# An antibody Fv against a pyridoxamine 5'-phosphate oxidase family protein

The target was a pyridoxamine 5'-phosphate oxidase family protein from Hymenobacteraceae, or possibly one domain of it. Its site spanned several strands and the neighboring loops and helices, a surface rich in glutamates.

Target sequence: MLGELNQTQIDYVLRSQAVGRLGCCAGGQVYIVPITYVYEDPYIYGHTKEGLKVNMMRKNPHVCFEVDIIQNLANWQSVILQGEYEELSGQENQQALEIIKSRITPLLSSEFILPAASPDIHHSITASRLVRVSYRILINHKTGRYEKR

Starting antibody Fv: VH: EVQLQESGPSLVKPSQTLSLTCSVTGDSFNINQVSWIRKFPGNKLEYMGYITYRDLTYYHPSLKSRISITRDTSKNQHYLQLSSVTTEDTATYYCANRRLEYWGEGTLVTVSA VL: DIVLTQSPATLSVTPGDSVSLSCRASQSIGHRLHWYQQKSHESPRLLIKYVDVLESGIPSRFSGSGSGTDFTLSINSVETEDFGMYFCQQDYKDPFTFGGGTKLEIK

This is the structural model for those sequences.
Amino acid sequence: MLGELNQTQIDYVLRSQAVGRLGCCAGGQVYIVPITYVYEDPYIYGHTKEGLKVNMMRKNPHVCFEVDIIQNLANWQSVILQGEYEELSGQENQQALEIIKSRITPLLSSEFILPAASPDIHHSITASRLVRVSYRILINHKTGRYEKR
Amino acid sequence: EVQLQESGPSLVKPSQTLSLTCSVTGDSFNINQVSWIRKFPGNKLEYMGYITYRDLTYYHPSLKSRISITRDTSKNQHYLQLSSVTTEDTATYYCANRRLEYWGEGTLVTVSA
Amino acid sequence: DIVLTQSPATLSVTPGDSVSLSCRASQSIGHRLHWYQQKSHESPRLLIKYVDVLESGIPSRFSGSGSGTDFTLSINSVETEDFGMYFCQQDYKDPFTFGGGTKLEIK
């Protein structure tokens, strides 16, 4: 049975997962990367270092995001979002960091730790030299599909 | 596309409250986050404050005791109130979206006895 | 507060000239520097965001460069429609601030 998820089911998928795929496009180039995220309607929040995806989203803020729950080839749920990239600063940056911190376990939050510390690299000095960006995606549209047997 | 338009009185007396309305049209997410900016005589721009989707407000420290930014989501309208005005508040007032990508036409407000 | 100092205050040029406008921040603001144009009797218009990202619909003769504290807006071959005021703006730290502006005028 193939079908469409309702809004409650879409919200469940978004709230239950921590990693999705962010798609961005600029100058005809398409780029898709996994991101660790926090969903709090109408936003997806993230924290990352500067790089290709940030540069592309600064040029073209219209993005796509996908997240799923796949049990097997006949039982899965998938959500696709269309939205707009927002780079955060000031008070909004501090609030985003608090949202991310409260929702992400220590093992999943290594990318979201303040610049003074990062367990990913094993040395906080190295992590503190990386330029990091807090961002959110303002969700314009949500769709979901599923298969269940 | 986002469109913004300011409205309100063009003349306000000292010590009164300046009240302006910003009417916004466009996509639903951009209409909820508005900034207010004013341009003084002599081309000096001041970022007055903003309101976000969650009704979080930020106000310029010099205005904090006198300013209020609010909204009515059912009308797609945002409101600026500035109390206890003086002639130094004479300026062209703009509303814009949160990131200053789309601007209203501006409205000149003169504070004069 | 982060002070943005624009220079020169006035720049007089002939159409076809290439020009550079300076914006200097009182502290490092990374890439959080944006440029606006305001022509006579018009509202400000975003030209460049994040130092060097050209806003959609803005002619390619406009470009931006710099980082940290020193930023430049360049106009390659000024056209008659380019005369007016130019402002830099930072949104790195509250309160967000504008520069004092550079007036680009016909010589």
């Amino acid at each position: 049975m193939l079908g469409e998820l309702n809004q409650t089911q879409i919200d469940y998928v978004l709230r239950s997962q921590a990693v999705g795929r962010l798609g961005c496009c600029a100058g005809g180039q398409v780029y898709i990367v996994p991101i660790t995220y926090v969903y709090e309607d109408p936003y997806i929040y993230g924290h990352t270092k500067e790089g290709l995806k940030v540069n592309m989203m600064r040029k073209n803020p219209h993005v796509c995001f996908e997240v799923d729950i796949i049990q097997n080839l006949a039982n899965w749920q998938s959500v696709i979002l269309q939205g707009e990239y927002e780079e955060l600063s000031g008070q909004e940056n501090q609030q985003a960091l608090e949202i991310i911190k409260s929702r992400i376990t220590p093992l999943l939050s290594s990318e979201f730790i303040l610049p003074a510390a990062s367990p990913d690299i094993h040395h906080s000095i190295t992590a503190s030299r990386l330029v990091r960006v807090s961002y959110r995606i303002l969700i314009n549209h949500k769709t979901g599909r599923y298969e269940k047997r | 596309e986002v469109q913004l338009q300011e409205s309100g009185p063009s003349l306000v007396k000292p010590s009164q409250t300046l009240s302006l309305t910003c009417s916004v049209t466009g996509d639903s997410f951009n209409i909820n986050q508005v900034s207010w900016i004013r341009k003084f005589p002599g081309n000096k721009l001041e970022y007055m404050g903003y309101i976000t989707y969650r009704d979080l407000t930020y106000y310029h420290p010099s205005l904090k005791s006198r300013i209020s930014i609010t909204r009515d989501t059912s009308k797609n309208q945002h409101y600026l109130q500035l109390s206890s005005v003086t002639t130094e508040d004479t300026a062209t007032y703009y509303c814009a979206n949160r990131r200053l990508e789309y601007w209203g036409e501006g409205t000149l407000v003169t504070v004069s006895a | 507060d982060i002070v943005l100092t624009q220079s020169p205050a006035t720049l007089s040029v002939t159409p076809g000239d290439s020009v550079s406008l300076s914006c200097r921040a009182s502290q490092s603001i990374g890439h959080r520097l944006h440029w606006y144009q305001q022509k006579s009797h018009e509202s400000p218009r975003l030209l460049i965001k994040y130092v060097d990202v050209l806003e959609s619909g803005i002619p390619s003769r406009f470009s931006g460069s710099g980082s940290g504290t020193d930023f430049t807006l360049s106009i390659n071959s000024v056209e008659t429609e380019d005369f007016g005021m130019y402002f830099c703006q930072q949104d790195y730290k509250d309160p967000f601030t504008f520069g004092g502006g550079t007036k680009l005028e016909i010589k």

HC and LC mark the binder's heavy and light chains, numbered sequentially along each chain rather than by an antibody scheme. All structures and binding effects here were predicted by computation, not measured in a laboratory. Each variant was built on, and compared with, the best design so far, called the working design.

## The light-chain loops and heavy-chain CDR3

Changing LC Asp94 to Glu in the starting design favorably shifted predicted binding. The aspartate in CDR3 had hydrogen-bonded to the backbone of target Gln91. Glutamate kept that bond and also lay against target Gly90 and Gln91, so its extra methylene probably improved the fit where this loop entered a helix. Although some hydrogen bonds elsewhere were lost, this variant became the working design.

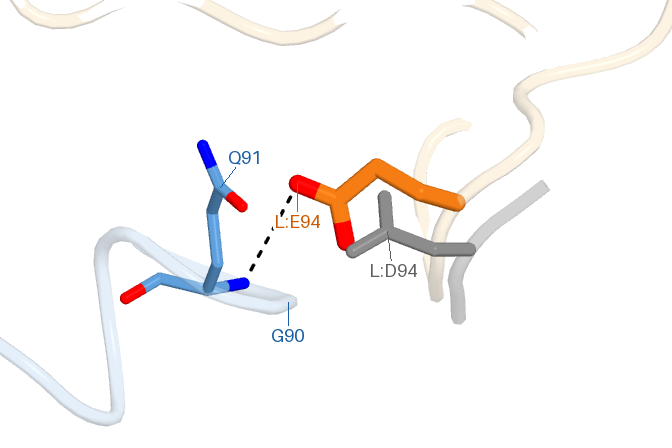
LC Asp94 to Glu beside target Gly90 and Gln91, with the old side chain in gray, the new one in orange and target residues in blue. Only one of the repeated predictions is pictured each time, with dashes for its possible hydrogen bonds; the text goes by what most predictions agree on, which may be fewer bonds.

HC Ser28 to Thr with LC Tyr50 to Ala was expected to leave binding about as it was. Neither serine nor threonine, in HC CDR1, made steady contact. The tyrosine in LC CDR2 had rested against target Arg58 and Glu87, which alanine did not reach, and LC Arg32 lost its salt bridge to Glu87. These contacts were apparently dispensable or compensated for. The working design stayed.

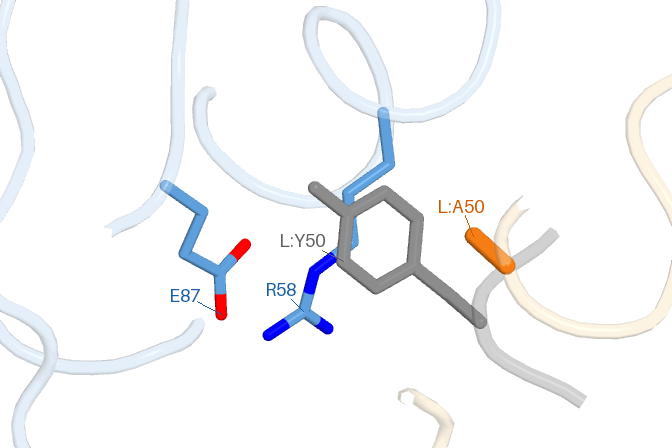
LC Tyr50 to Ala near target Arg58 and Glu87.

The variant combining HC Arg98 to Tyr and HC Arg99 to Leu had lower predicted affinity than the working design, and was dropped. In CDR3, Arg98 had formed a salt bridge with target Glu92, while Arg99 lay against target Glu86. The antibody now took a different pose, with the tyrosine hydrogen-bonded to target Ser89 and the leucine against target Glu87. Removing positive charge opposite an acidic surface plausibly explained the loss, though neither change was tested alone.

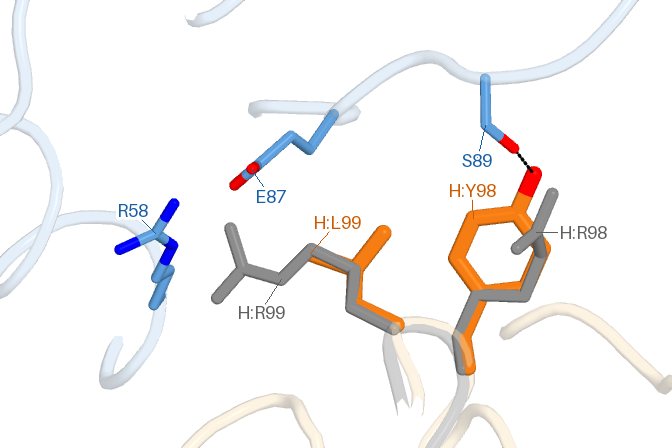
HC Arg98 to Tyr and HC Arg99 to Leu, with the old binder laid onto the new pose, near target Arg58, Glu87 and Ser89.

LC Tyr92 to His left predicted binding essentially where it was. Either ring at this CDR3 position only grazed target Ser89 and Gly90, so there was probably little to gain or lose. Tyrosine was retained.

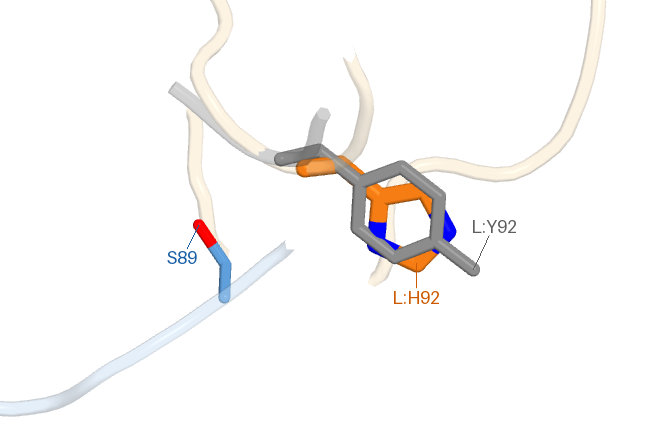
LC Tyr92 to His beside target Ser89.

LC Tyr50 to His was expected to make little difference to binding. Like alanine, histidine gave up the contacts with target Arg58 and Glu87, and the salt bridge from LC Arg32 again disappeared. Both times, HC Arg54 gained contact with target Gln95, which may have offset the losses. The tyrosine remained, though it did not appear essential.

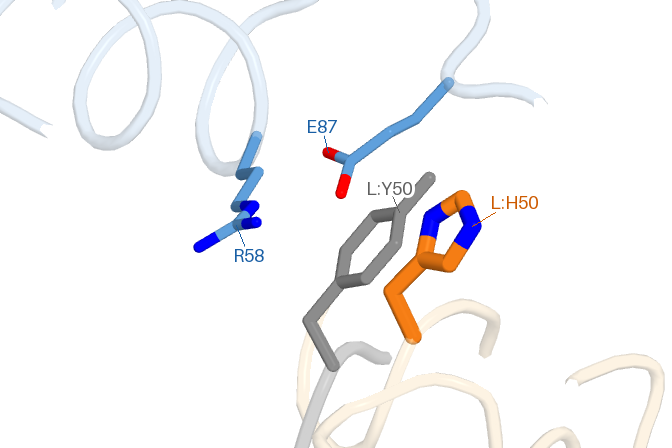
LC Tyr50 to His near target Arg58 and Glu87.

## The heavy chain at the target's strands

With HC Tyr53 changed to Trp, modelled affinity was about the same as that of the working design. Both side chains reached from CDR2 to target Pro42 and Tyr43. The larger ring found no new partner and was not adopted.

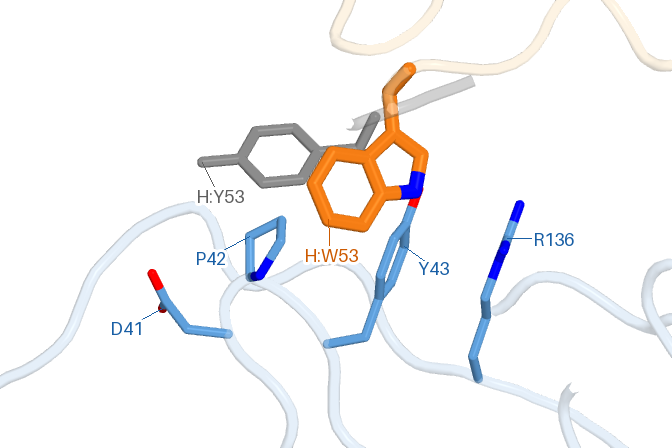
HC Tyr53 to Trp beside target Asp41, Pro42, Tyr43 and Arg136.

HC Phe29 to Pro together with HC Tyr53 to Leu shifted predicted binding favorably. In CDR1, phenylalanine had touched target Pro42 and Leu138, whereas proline sat against Leu138 and Asn140. Leucine kept the tyrosine's contact with Pro42, and its backbone hydrogen-bonded to target Tyr43. HC Gln33 also gained contact with Tyr43 and a hydrogen bond to target Glu86. The smaller side chains may have let both loops settle closer, but their contributions could not be separated. Both entered the working design.

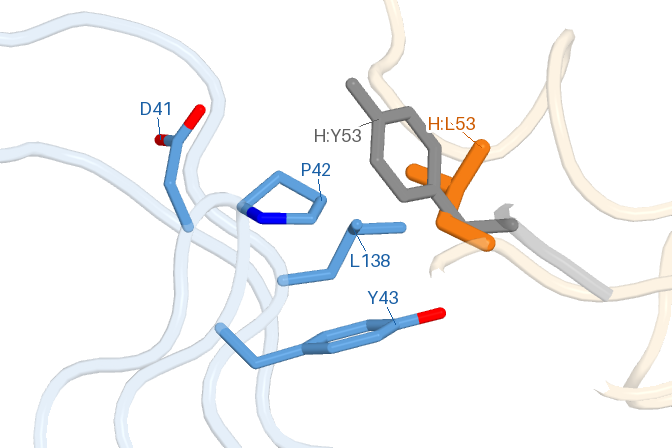
HC Tyr53 to Leu beside target Asp41, Pro42, Tyr43 and Leu138.

## Light-chain CDR1 and CDR2

LC Arg32 to Phe with LC Tyr50 to Asp was expected to weaken binding greatly. The arginine in CDR1 had formed a salt bridge with target Glu87 and hydrogen bonds to its backbone and to target Ser89. The pose changed, leaving phenylalanine against target Gln94 and aspartate brushing target Arg132, rather than the tyrosine's partners Arg58 and Glu87.

Because earlier variants had tolerated losing both the tyrosine and that salt bridge, the likelier causes were the loss of arginine's charge and hydrogen bonding altogether, a new negative charge near Glu87, or both. Neither change was kept.

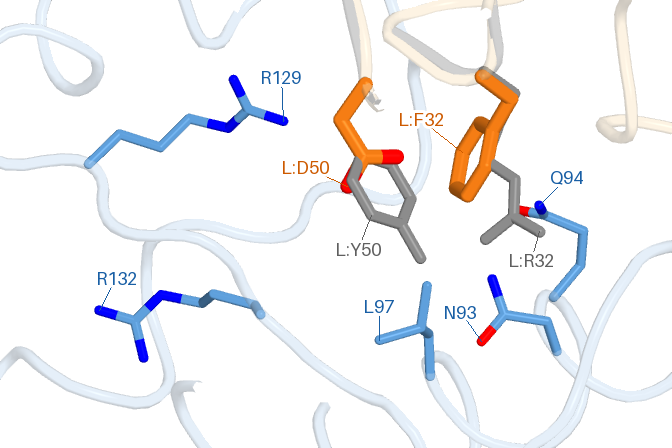
LC Arg32 to Phe and LC Tyr50 to Asp, with the old binder laid onto the new pose, near target Asn93, Gln94, Leu97, Arg129 and Arg132.

## Heavy-chain CDR1 and CDR2

Predicted affinity was lower for the variant carrying HC Pro29 to Val and HC Tyr50 to Trp, so the working design stood. Valine kept proline's contacts with target Leu138 and Asn140 and added Glu84, while tryptophan met target Glu92 as tyrosine had. The losses lay nearby: HC Gln33 no longer rested on target Tyr43, and the backbone bond from HC Leu53 to Tyr43 vanished. Either the bulkier ring or the loss of proline's rigidity could have disturbed the fit.

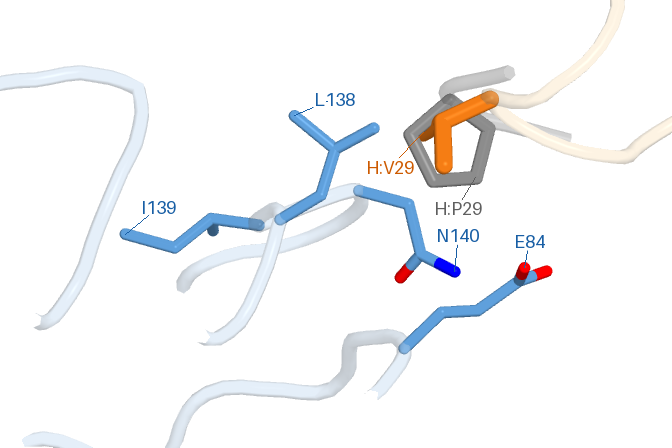
HC Pro29 to Val beside target Glu84, Leu138, Ile139 and Asn140.

HC Tyr50 to Phe with HC Tyr58 to Phe shifted predicted binding unfavorably and was set aside. Each change removed a hydroxyl from CDR2. Position 50 now only skimmed target Glu92, while position 58 made fuller contact with target Gln91. HC Gln33 lost its hold on target Tyr43, and HC Leu53 left target Pro42. A hydroxyl may have helped position the loops against this polar surface.

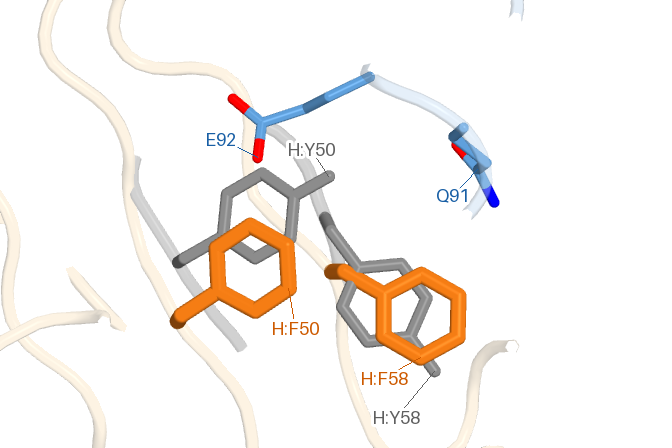
HC Tyr50 to Phe and HC Tyr58 to Phe beside target Gln91 and Glu92.

HC Asn30 to Thr with HC Thr52 to Asp was expected to improve binding, and both changes were carried forward. Position 30 traded a hydrogen bond to target Glu84 for glancing contact with Glu84 and Leu138. At position 52, threonine had only brushed target Tyr43, Glu92 and Arg136, but aspartate formed a salt bridge with Arg136. That pairing plausibly outweighed repulsion from nearby Glu92, although no variant isolated it.

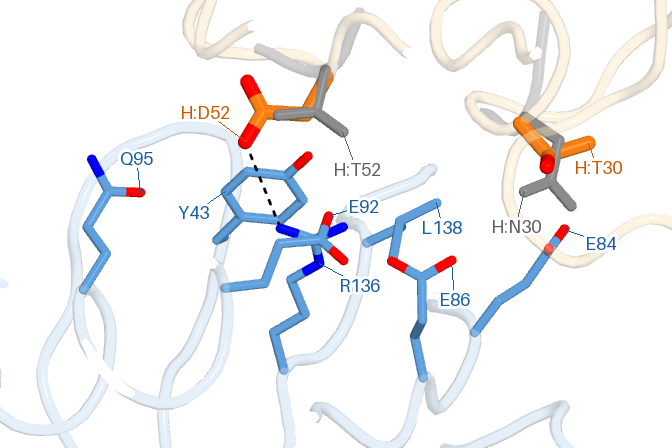
HC Asn30 to Thr and HC Thr52 to Asp among target Tyr43, Glu84, Glu86, Glu92, Gln95, Arg136 and Leu138.

The HC Arg54 to Lys variant had roughly the same computed affinity as the working design. Lysine preserved the salt bridge to target Glu40 and the contacts with Pro42 and Tyr43, losing the hydrogen bond to the backbone of target Asp41. Either long, positive side chain seemed to serve, and arginine stayed.

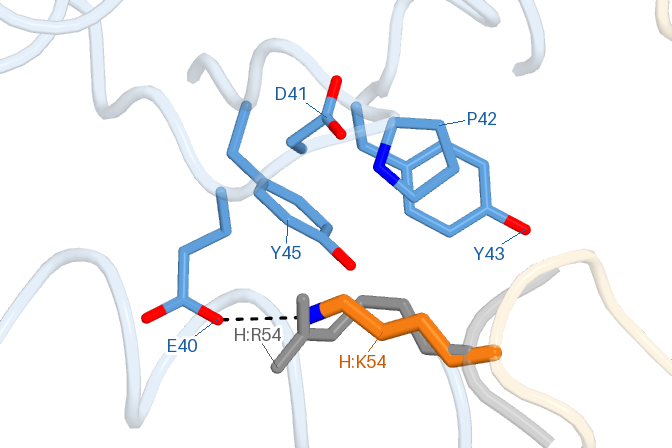
HC Arg54 to Lys beside target Glu40, Asp41, Pro42, Tyr43 and Tyr45.

Placing HC Asp52 to Trp and HC Leu53 to Val in the working design shifted predicted binding very unfavorably. Tryptophan lay against target Glu92 and could not replace the salt bridge to Arg136. The shorter valine still touched target Tyr43, but lost leucine's backbone bond to it and the contacts with Pro42 and Leu138. Charge pairing and nonpolar contact were lost together, so either or both could have been responsible. The variant was discarded.

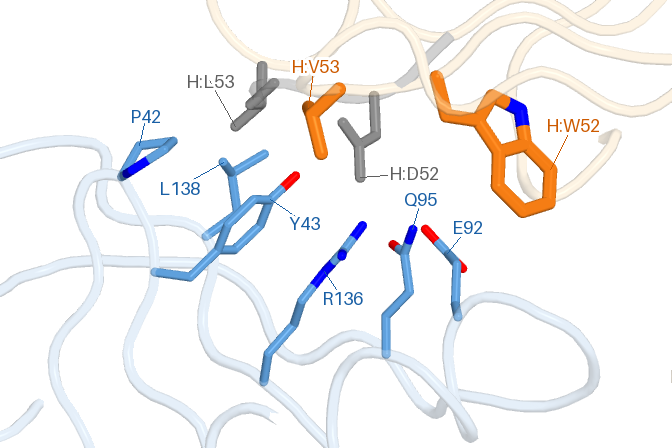
HC Asp52 to Trp and HC Leu53 to Val among target Pro42, Tyr43, Glu92, Gln95, Arg136 and Leu138.

HC Leu56 to Phe with HC Tyr58 to Phe was expected to leave binding much as it was, and was not adopted. Phe56 kept leucine's contact with target Gln91 and also reached Gln95, while either ring at position 58 only grazed Gln91. Since Phe58 was tolerated here, suspicion for the earlier loss fell more on HC Tyr50 to Phe.

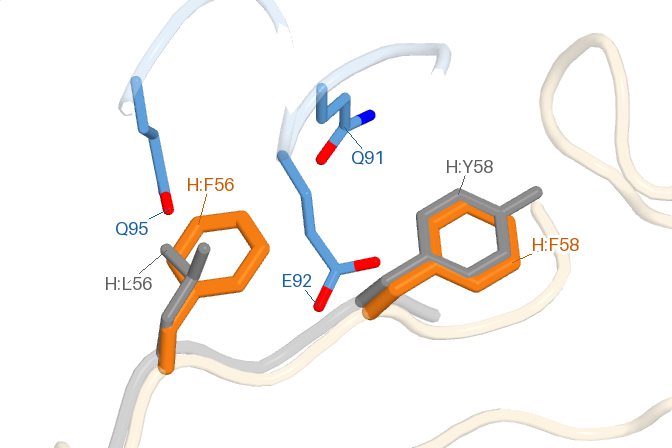
HC Leu56 to Phe and HC Tyr58 to Phe beside target Gln91, Glu92 and Gln95.

## The whole interface

The best design carried LC Asp94 to Glu, HC Phe29 to Pro, HC Asn30 to Thr, HC Thr52 to Asp and HC Tyr53 to Leu. It was predicted to bind far better than the starting design, with a confidently modelled interface.

Final sequence: VH: EVQLQESGPSLVKPSQTLSLTCSVTGDSPTINQVSWIRKFPGNKLEYMGYIDLRDLTYYHPSLKSRISITRDTSKNQHYLQLSSVTTEDTATYYCANRRLEYWGEGTLVTVSA VL: DIVLTQSPATLSVTPGDSVSLSCRASQSIGHRLHWYQQKSHESPRLLIKYVDVLESGIPSRFSGSGSGTDFTLSINSVETEDFGMYFCQQDYKEPFTFGGGTKLEIK

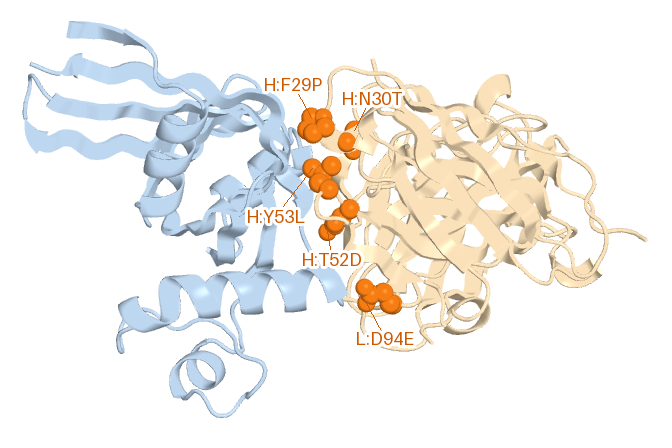
The final complex, with the target in pale blue, the binder in pale orange and side chains that differ from the start as orange spheres.

The predictions favored charges matched to their local partners: arginines at HC 98, HC 99 and LC 32 facing target Glu92, Glu84, Glu86 and Glu87, arginine or lysine at HC 54 facing Glu40, and aspartate at HC 52 facing Arg136. Around target Pro42, Tyr43, Leu138 and Asn140, they favored HC Pro29 paired with HC Leu53, with HC Gln33 supplying hydrogen bonds. They also favored keeping HC Tyr50 beside target Glu92, and LC Glu94, the only gain traced to a single change, at target Gly90 and Gln91.

The replacements tried at LC 92, HC 28 and HC 56 made little predicted difference, as did larger rings at HC 53. The changes to avoid, all tested in pairs, were replacing the HC CDR3 arginines, LC Arg32 or HC Asp52 with uncharged side chains, placing an acid at LC 50, replacing HC Tyr50, and putting valine at HC 29 or HC 53.